# Side-chain replacements in a minibinder against a putative pentatricopeptide protein

The binder covered a largely helical surface of a putative pentatricopeptide protein from fabids, where aliphatic and aromatic side chains lay alongside arginines and lysines. All structures and outcomes described here were computed, and none came from a binding measurement.

Target sequence: MHHARRVVDLMVRLGVGRDLTVHNLFLMTHCFAGDMAAAAEILREMEDVGLVGDARTFDALVMGACKVGKVEVAMVLVRRMVDDGVPVLYSTHMFLIGALLENECFEEAVKYVKCFGGKDKALDADIYGCLGRKLAKMKRVEEAMMILEEMKQRGLSMGYKLKRFYENNGV

Starting binder sequence: MSDFEEKYEDEGEYKEDLYDEMFKILEELLEIFRAFVGVEYGDEEYADSGKKLFAKMSKEEAVELFKEKLEKLIKLLNKLD

The predicted pose of the binder on its target:
Amino acid sequence: MHHARRVVDLMVRLGVGRDLTVHNLFLMTHCFAGDMAAAAEILREMEDVGLVGDARTFDALVMGACKVGKVEVAMVLVRRMVDDGVPVLYSTHMFLIGALLENECFEEAVKYVKCFGGKDKALDADIYGCLGRKLAKMKRVEEAMMILEEMKQRGLSMGYKLKRFYENNGV
Amino acid sequence: MSDFEEKYEDEGEYKEDLYDEMFKILEELLEIFRAFVGVEYGDEEYADSGKKLFAKMSKEEAVELFKEKLEKLIKLLNKLD
């Protein structure tokens, strides 16, 4: 049974539009489940109806690739976003950073963050902050403190929770 | 600047909290979708999902619930933009 047909049938039953927004939401749902076969069928449906994917489309696909441990595919998708001039969303970075920490190592996650950092302090605070928060949640305290110390030295803003973590674990 | 905005001094933390809420909605949407697939397409993988959901509510009620969750998800996505 083809997932794209099941999705279309449900869209019709719901009385929702078959626009890009609704397709992206169904794509998100299946990518969240790690069902990349369904994701591919939804992309085919989008092409058949003349919808061109946007940043949310890529974001969902990156989430799905990360969910199934295919970090190299997620990186290819991000590279394509950059090449096509599609903005890379905060959530896209969040998914990649998480996947790099889970499937690779701290050094690969840092390399990723440095690749996208250095443009402005607000963006850098978001991306470095994301890495720091994920390490803290994983109880990787020493690595988290390395990131937070760099944030402090560069004057990058920390949120309340991250600042508290830094103060409680700092010397 | 409002008191509400001061609560989230770190935009990353705010976005992550929104994503936590969105992930709960995505799980709910997936459950309803799978229930329909199990019942309407006779999909054996999701047959139990259909039995569970449609023991609790009608198909019409499930459609309205799915719409409600979808609209909530759209509202949360708009906050991220």

The binder met this surface mainly through helices 2 and 4. Each mutant was made from, and compared with, the baseline, meaning the best design up to that point.

## 1. L30F and L70M

Binder L30, in helix 2, rested on target T29 and A33, while L70, in helix 4, lay against target L25. The calculation had no clear preference between mutant and baseline, so both leucines stayed. The new residues kept those contacts, and F30 also reached target H30. Both sites appeared to accept another sizeable hydrophobic side chain.

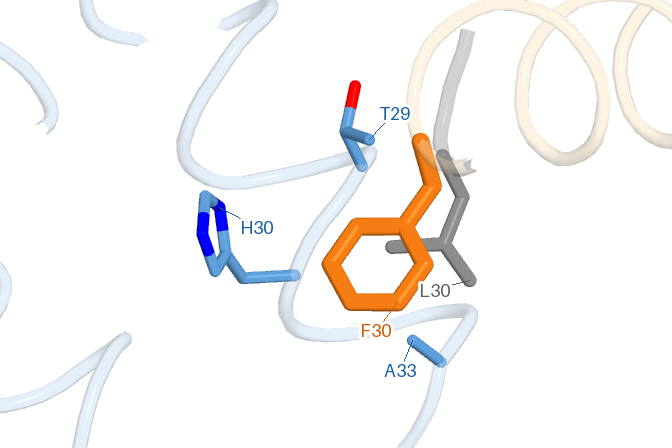
L30F with the old side chain in gray, the new one in orange, and target T29, H30 and A33 in blue. In every panel, a dashed line is a polar contact in that particular model; the discussion ignores those that don't recur across predictions.

## 2. F33V and I74L

In helix 2, F33 sat among target R6, V7, L10 and H30; in helix 4, I74 touched target L25. This mutant was strongly disfavored and was dropped. It could not be placed reliably on the target. Valine may have been too small for the space the ring had filled, although I74L could also have contributed.

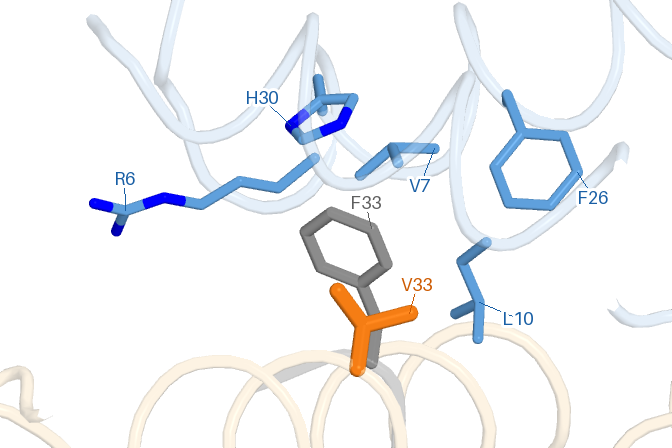
F33V beside target R6, V7, L10, F26 and H30.

## 3. K15A and L26A

Both replacements shortened helix 2 side chains: K15 had lain along target Y90, and L26 against target M28, T29 and F32. The calculation strongly disfavored the pair, leaving the baseline unchanged. A15 still touched target Y90, but A26 reached only target T29. Lost hydrophobic packing at position 26 was a plausible cause, though it was not tested alone.

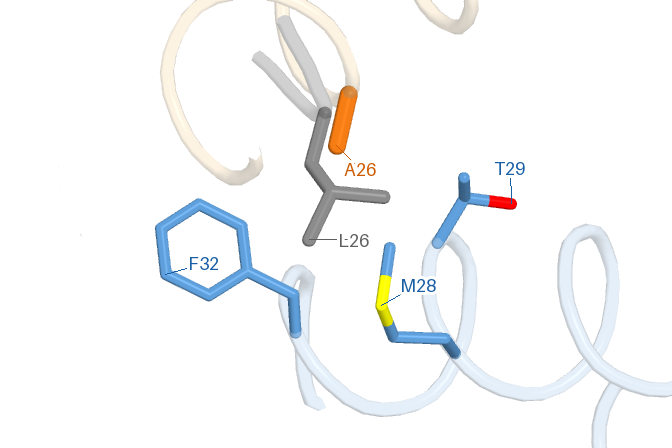
L26A with target M28, T29 and F32.

## 4. G12F and F36A

Binder G12, early in helix 2, only grazed target Y90 and R133, and F36, further along, leaned on target R13. The mutant was rejected as heavily disfavored. No dependable model of the complex emerged, so crowding by the new ring at position 12 could not be distinguished from loss of the ring at position 36.

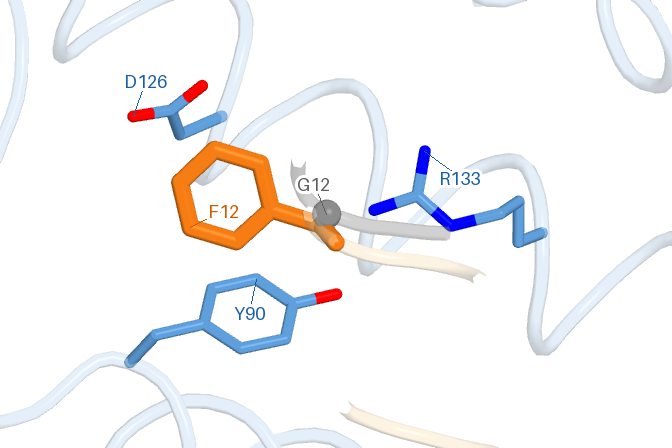
G12F near target Y90, D126 and R133.

## 5. E13N and K15L

These replacements removed charges from helix 2, where E13 contacted target R133 and K161, and K15 contacted target Y90. The calculation disfavored them by a wide margin, and neither was kept. The binder's placement became uncertain. Charged side chains may have suited this polar part of the target, but there were no reliable contacts to confirm it.

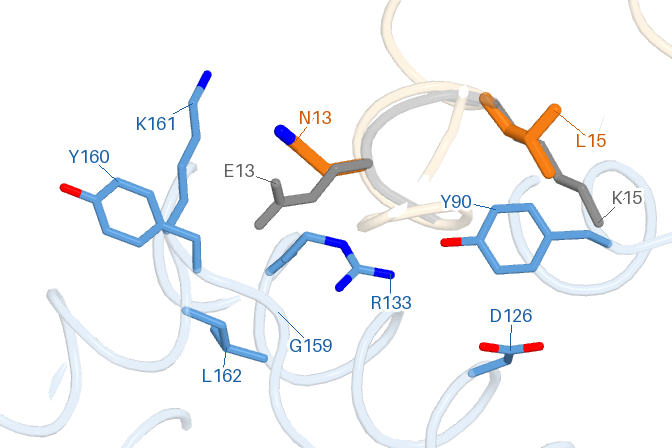
E13N and K15L with target residues including Y90, D126, R133 and K161.

## 6. E13H and F23G

Binder E13 lay against target R133 and K161, while F23, in the middle of helix 2, met the rings of target F32 and F95. Strongly disfavored, this mutant was also set aside. H13 retained only target K161, and G23 scarcely reached target F32. Glycine removed aromatic packing and may have loosened the helix, while histidine gave up a negative charge beside basic residues.

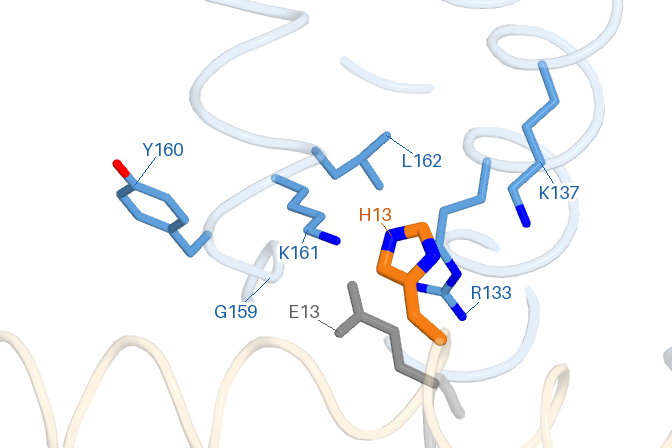
E13H among target residues including R133, K137 and K161.

## 7. L26V and K67F

Binder L26 contacted target M28, T29 and F32. In helix 4, K67 lay against target L14 and hydrogen-bonded to its backbone. The baseline stood, as the calculation strongly disfavored the mutant. No trustworthy bound arrangement was obtained. Valine's shorter reach and phenylalanine's inability to form the side-chain hydrogen bond were both possible causes.

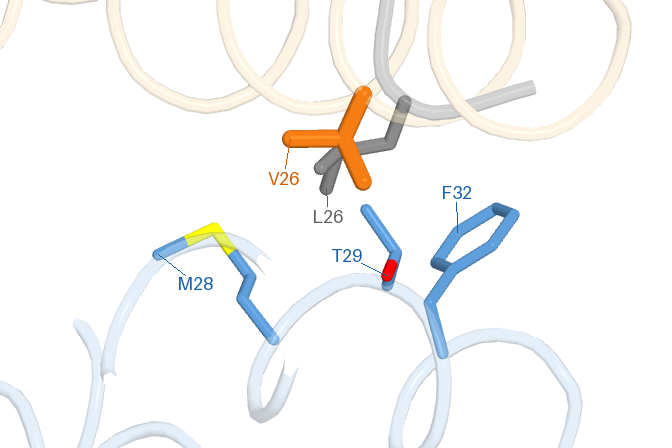
L26V facing target M28, T29 and F32.

## 8. L70G and L77I

Both leucines belonged to helix 4, with L70 on target L25 and L77 on target M28 and R56. The mutant was disfavored and not carried forward. G70 made almost no contact with target L25, whereas I77 kept the leucine's partners. Elsewhere, binder E16 and Y19 lost hydrogen bonds to target Y90 and R56, respectively. Reduced packing may have mattered, as may the lower helix propensity of both new residues.

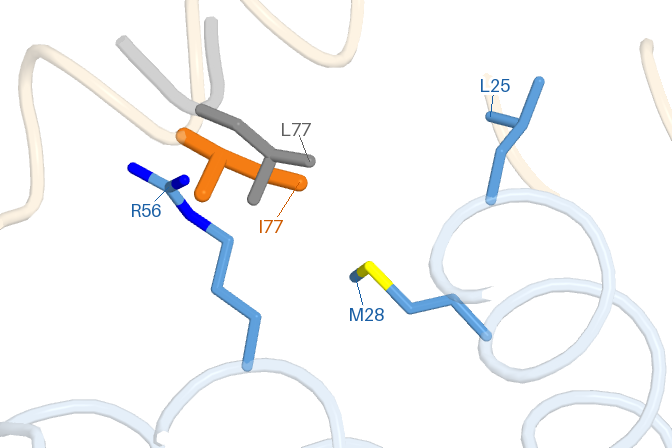
L77I with target L25, M28 and R56.

## 9. I74D and L80I

In helix 4, I74 rested on target L25, and L80 only brushed target R56. The calculation favored this mutant, which became the baseline.

Neither new residue made much contact: D74 skimmed target T21 and L25, and I80 skimmed target Y90 and S91. However, the binder shifted, bringing its M22 onto target F95 and its K67 onto target V16. Binder E16 and Y19 lost their hydrogen bonds to target Y90 and R56, and binder D81 approached the like-charged target D59. The gain may have come from the overall fit, but these mixed changes did not clearly explain it.

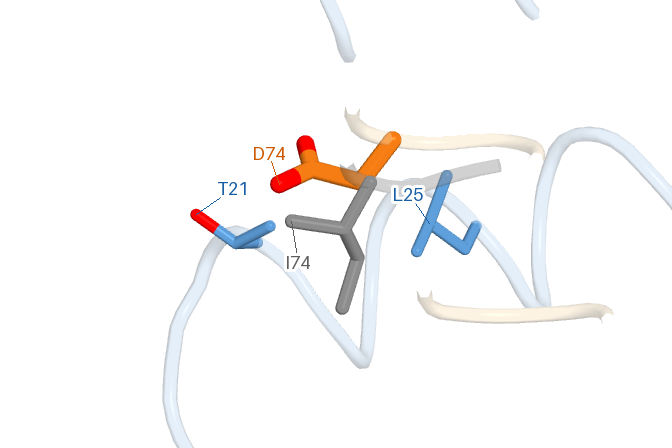
I74D beside target T21 and L25.

## 10. L26T and D74E

In the new baseline, L26 still met target M28, T29 and F32, while D74 hardly reached target T21 and L25. The replacements were strongly disfavored and were discarded. E74 settled against both of its target neighbors, but T26 lost target M28, and binder K59 came near the like-charged target R13. As with alanine and valine, a side chain too short for position 26 was a reasonable, unproven explanation.

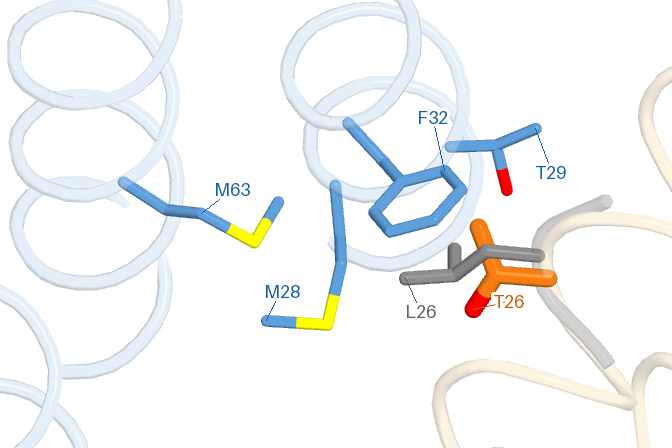
L26T with target M28, T29, F32 and M63.

## 11. F33K and V63L

Binder F33 now lay among target V7, M11, F26 and H30, and V63, in helix 4, touched target L14. The calculation disfavored the mutant, so the baseline held. K33 hydrogen-bonded to target H30 but lost the ring's hydrophobic partners, while L63 kept target L14 and added target R13. Together with the F33V mutant, this suggested that the patch suited a large nonpolar side chain.

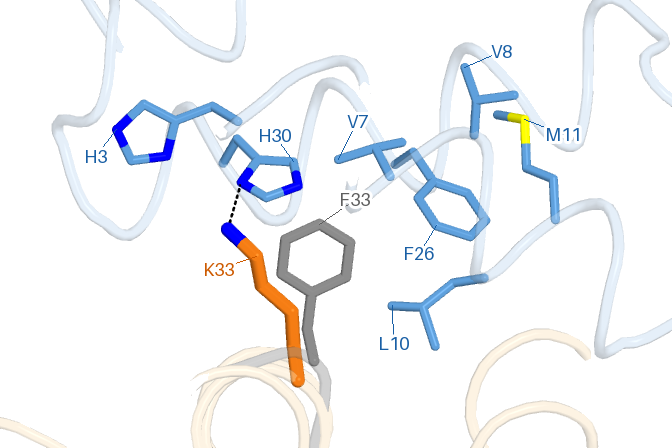
F33K amid target residues including V7, M11, F26 and H30.

## 12. L26M and L30Y

These leucines sat a turn apart in helix 2, L26 on target M28, T29 and F32, and L30 on target T29 and A33. The mutant was neither favored nor disfavored and was not adopted. M26 preserved the leucine's contacts, presumably because it was long enough. Y30 added contact with target H30 and a hydrogen bond to target D35, without a net predicted benefit for the pair.

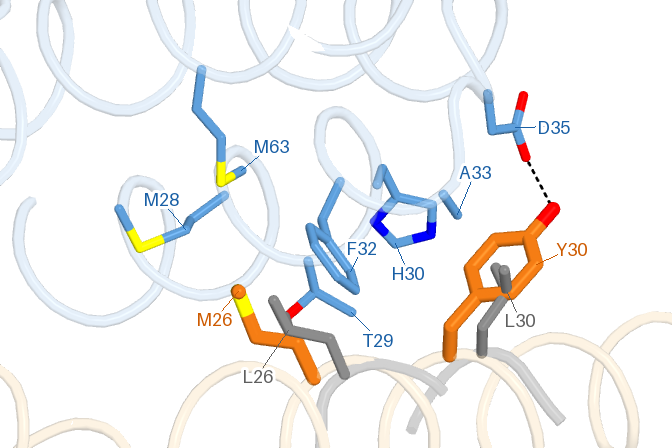
L26M and L30Y with target residues including M28, T29, H30, F32 and D35.

## 13. K15R and D43N

Binder K15 lay along target Y90, and D43, in a loop, made only glancing contact with target H3. This pair was favored by the calculation and joined the baseline. R15 stayed on target Y90 and formed a salt bridge with target D126, while N43 had no lasting contact. Binder D10 also gained a hydrogen bond to the backbone of target Y160. Arginine's longer reach offered a likely explanation, although a contribution from D43N could not be excluded.

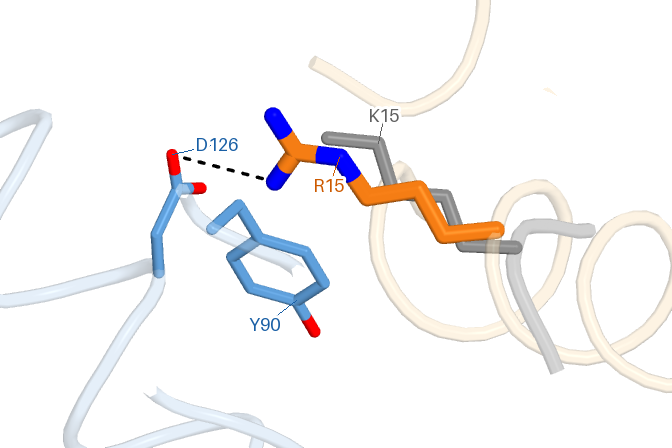
K15R beside target Y90 and D126.

## 14. L26Q and E40I

Binder L26 touched target M28, T29 and F32, and E40, late in helix 2, touched target L10. The calculation strongly disfavored the mutant, and it went no further. Q26 still reached target M28 and F32 and hydrogen-bonded to target T29, while I40 remained on target L10. Binder D10 lost its bond to target Y160, and binder M22 left target F95. These modest changes did not account for so large an effect.

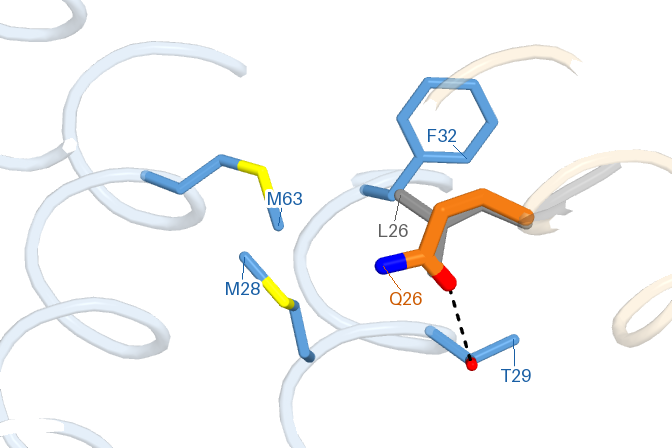
L26Q with target M28, T29, F32 and M63.

## 15. R34N and L77I

In helix 2, R34 just skirted target A33; in helix 4, L77 lay on target M28 and R56. The mutant was disfavored, and the baseline was retained. N34 made no persistent contact, and I77 kept the leucine's partners while its backbone hydrogen-bonded to target R56. The links from binder D10 to target Y160 and from binder M22 to target F95 were again lost. Both L77I mutants had fared poorly, hinting that β-branching did not suit this helical site, but each carried another replacement.

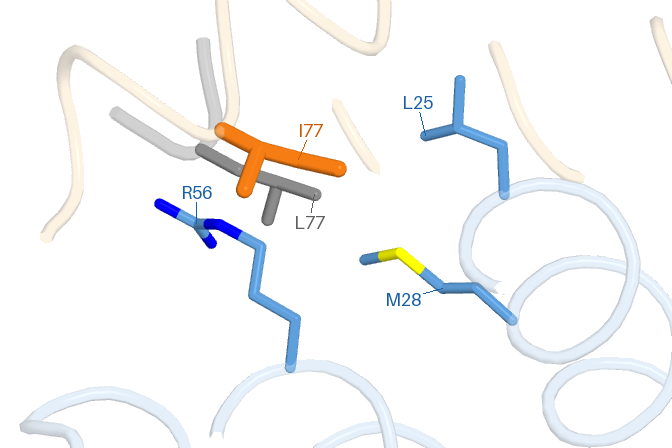
L77I near target L25, M28 and R56.

## 16. L26Q and D81N

Binder L26 lay against target M28, T29 and F32. The terminal D81 formed a salt bridge with target R56, sat near target D59, touched target L89 and hydrogen-bonded to target Y90 and S91. The calculation was essentially indifferent to this mutant, leaving the baseline in place.

Q26 kept the leucine's partners and hydrogen-bonded to target T29. N81 gave up both the salt bridge and the likely repulsion, and binder D74 paired with target R56 instead. Since glutamine was tolerated here, E40I became the likelier source of the penalty in mutant 14, unless D81N had offset a cost of L26Q.

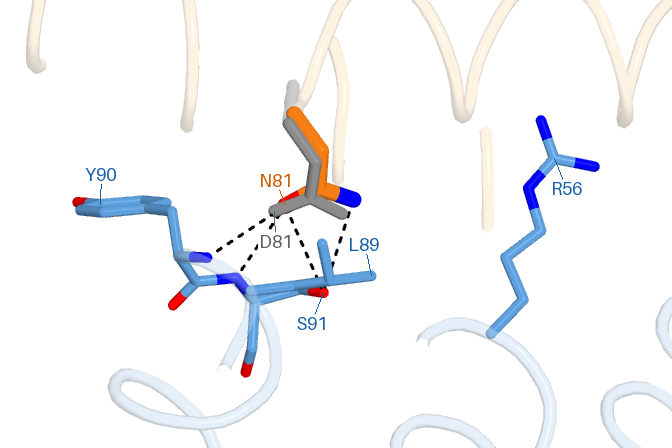
D81N with target R56, L89, Y90 and S91.

## Final design and predicted preferences

The best design was mutant 13, which carried K15R, D43N, I74D and L80I. The calculation favored it over the starting binder, and its interface was predicted with confidence.

Final binder sequence: MSDFEEKYEDEGEYREDLYDEMFKILEELLEIFRAFVGVEYGNEEYADSGKKLFAKMSKEEAVELFKEKLEKLDKLLNKID

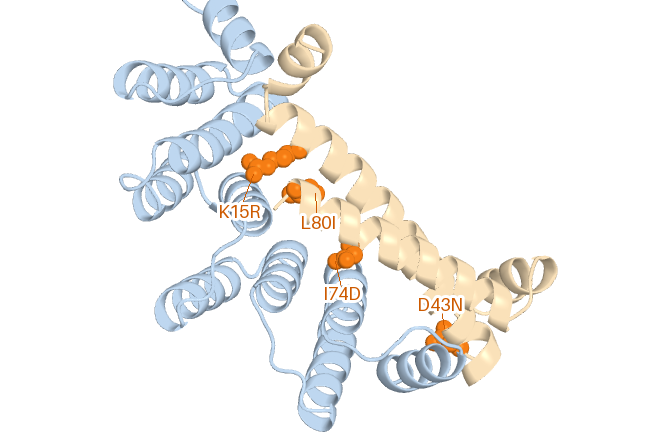
The final complex, with the target in pale blue, the binder in pale orange and the side chains that differ from the start as orange spheres.

The predictions favored a hydrophobic face on binder helix 2, although the paired replacements left each single-site preference an inference. Aromatic rings suited position 23, against target F32 and F95, and position 33, against target V7, F26 and H30, while binder Y19 covered target Y90, S91 and M94. Position 26 appeared to need enough length to reach target M28, which leucine, methionine and, in one pairing, glutamine provided without net cost. Position 30 accepted leucine, phenylalanine or tyrosine. On helix 4, leucine or methionine at 70 and leucine at 77 covered target L25 and M28, whereas position 74 did not have to be hydrophobic.

Around this core, the predictions favored complementary charges, with binder R15 against target D126 and binder E13 and E16 against target K161 and K137. They weighed against mutants with short side chains at 26, glycine at 23 or 70, valine or lysine at 33, or uncharged residues at 13 or 15, and more tentatively against isoleucine at 40 or 77.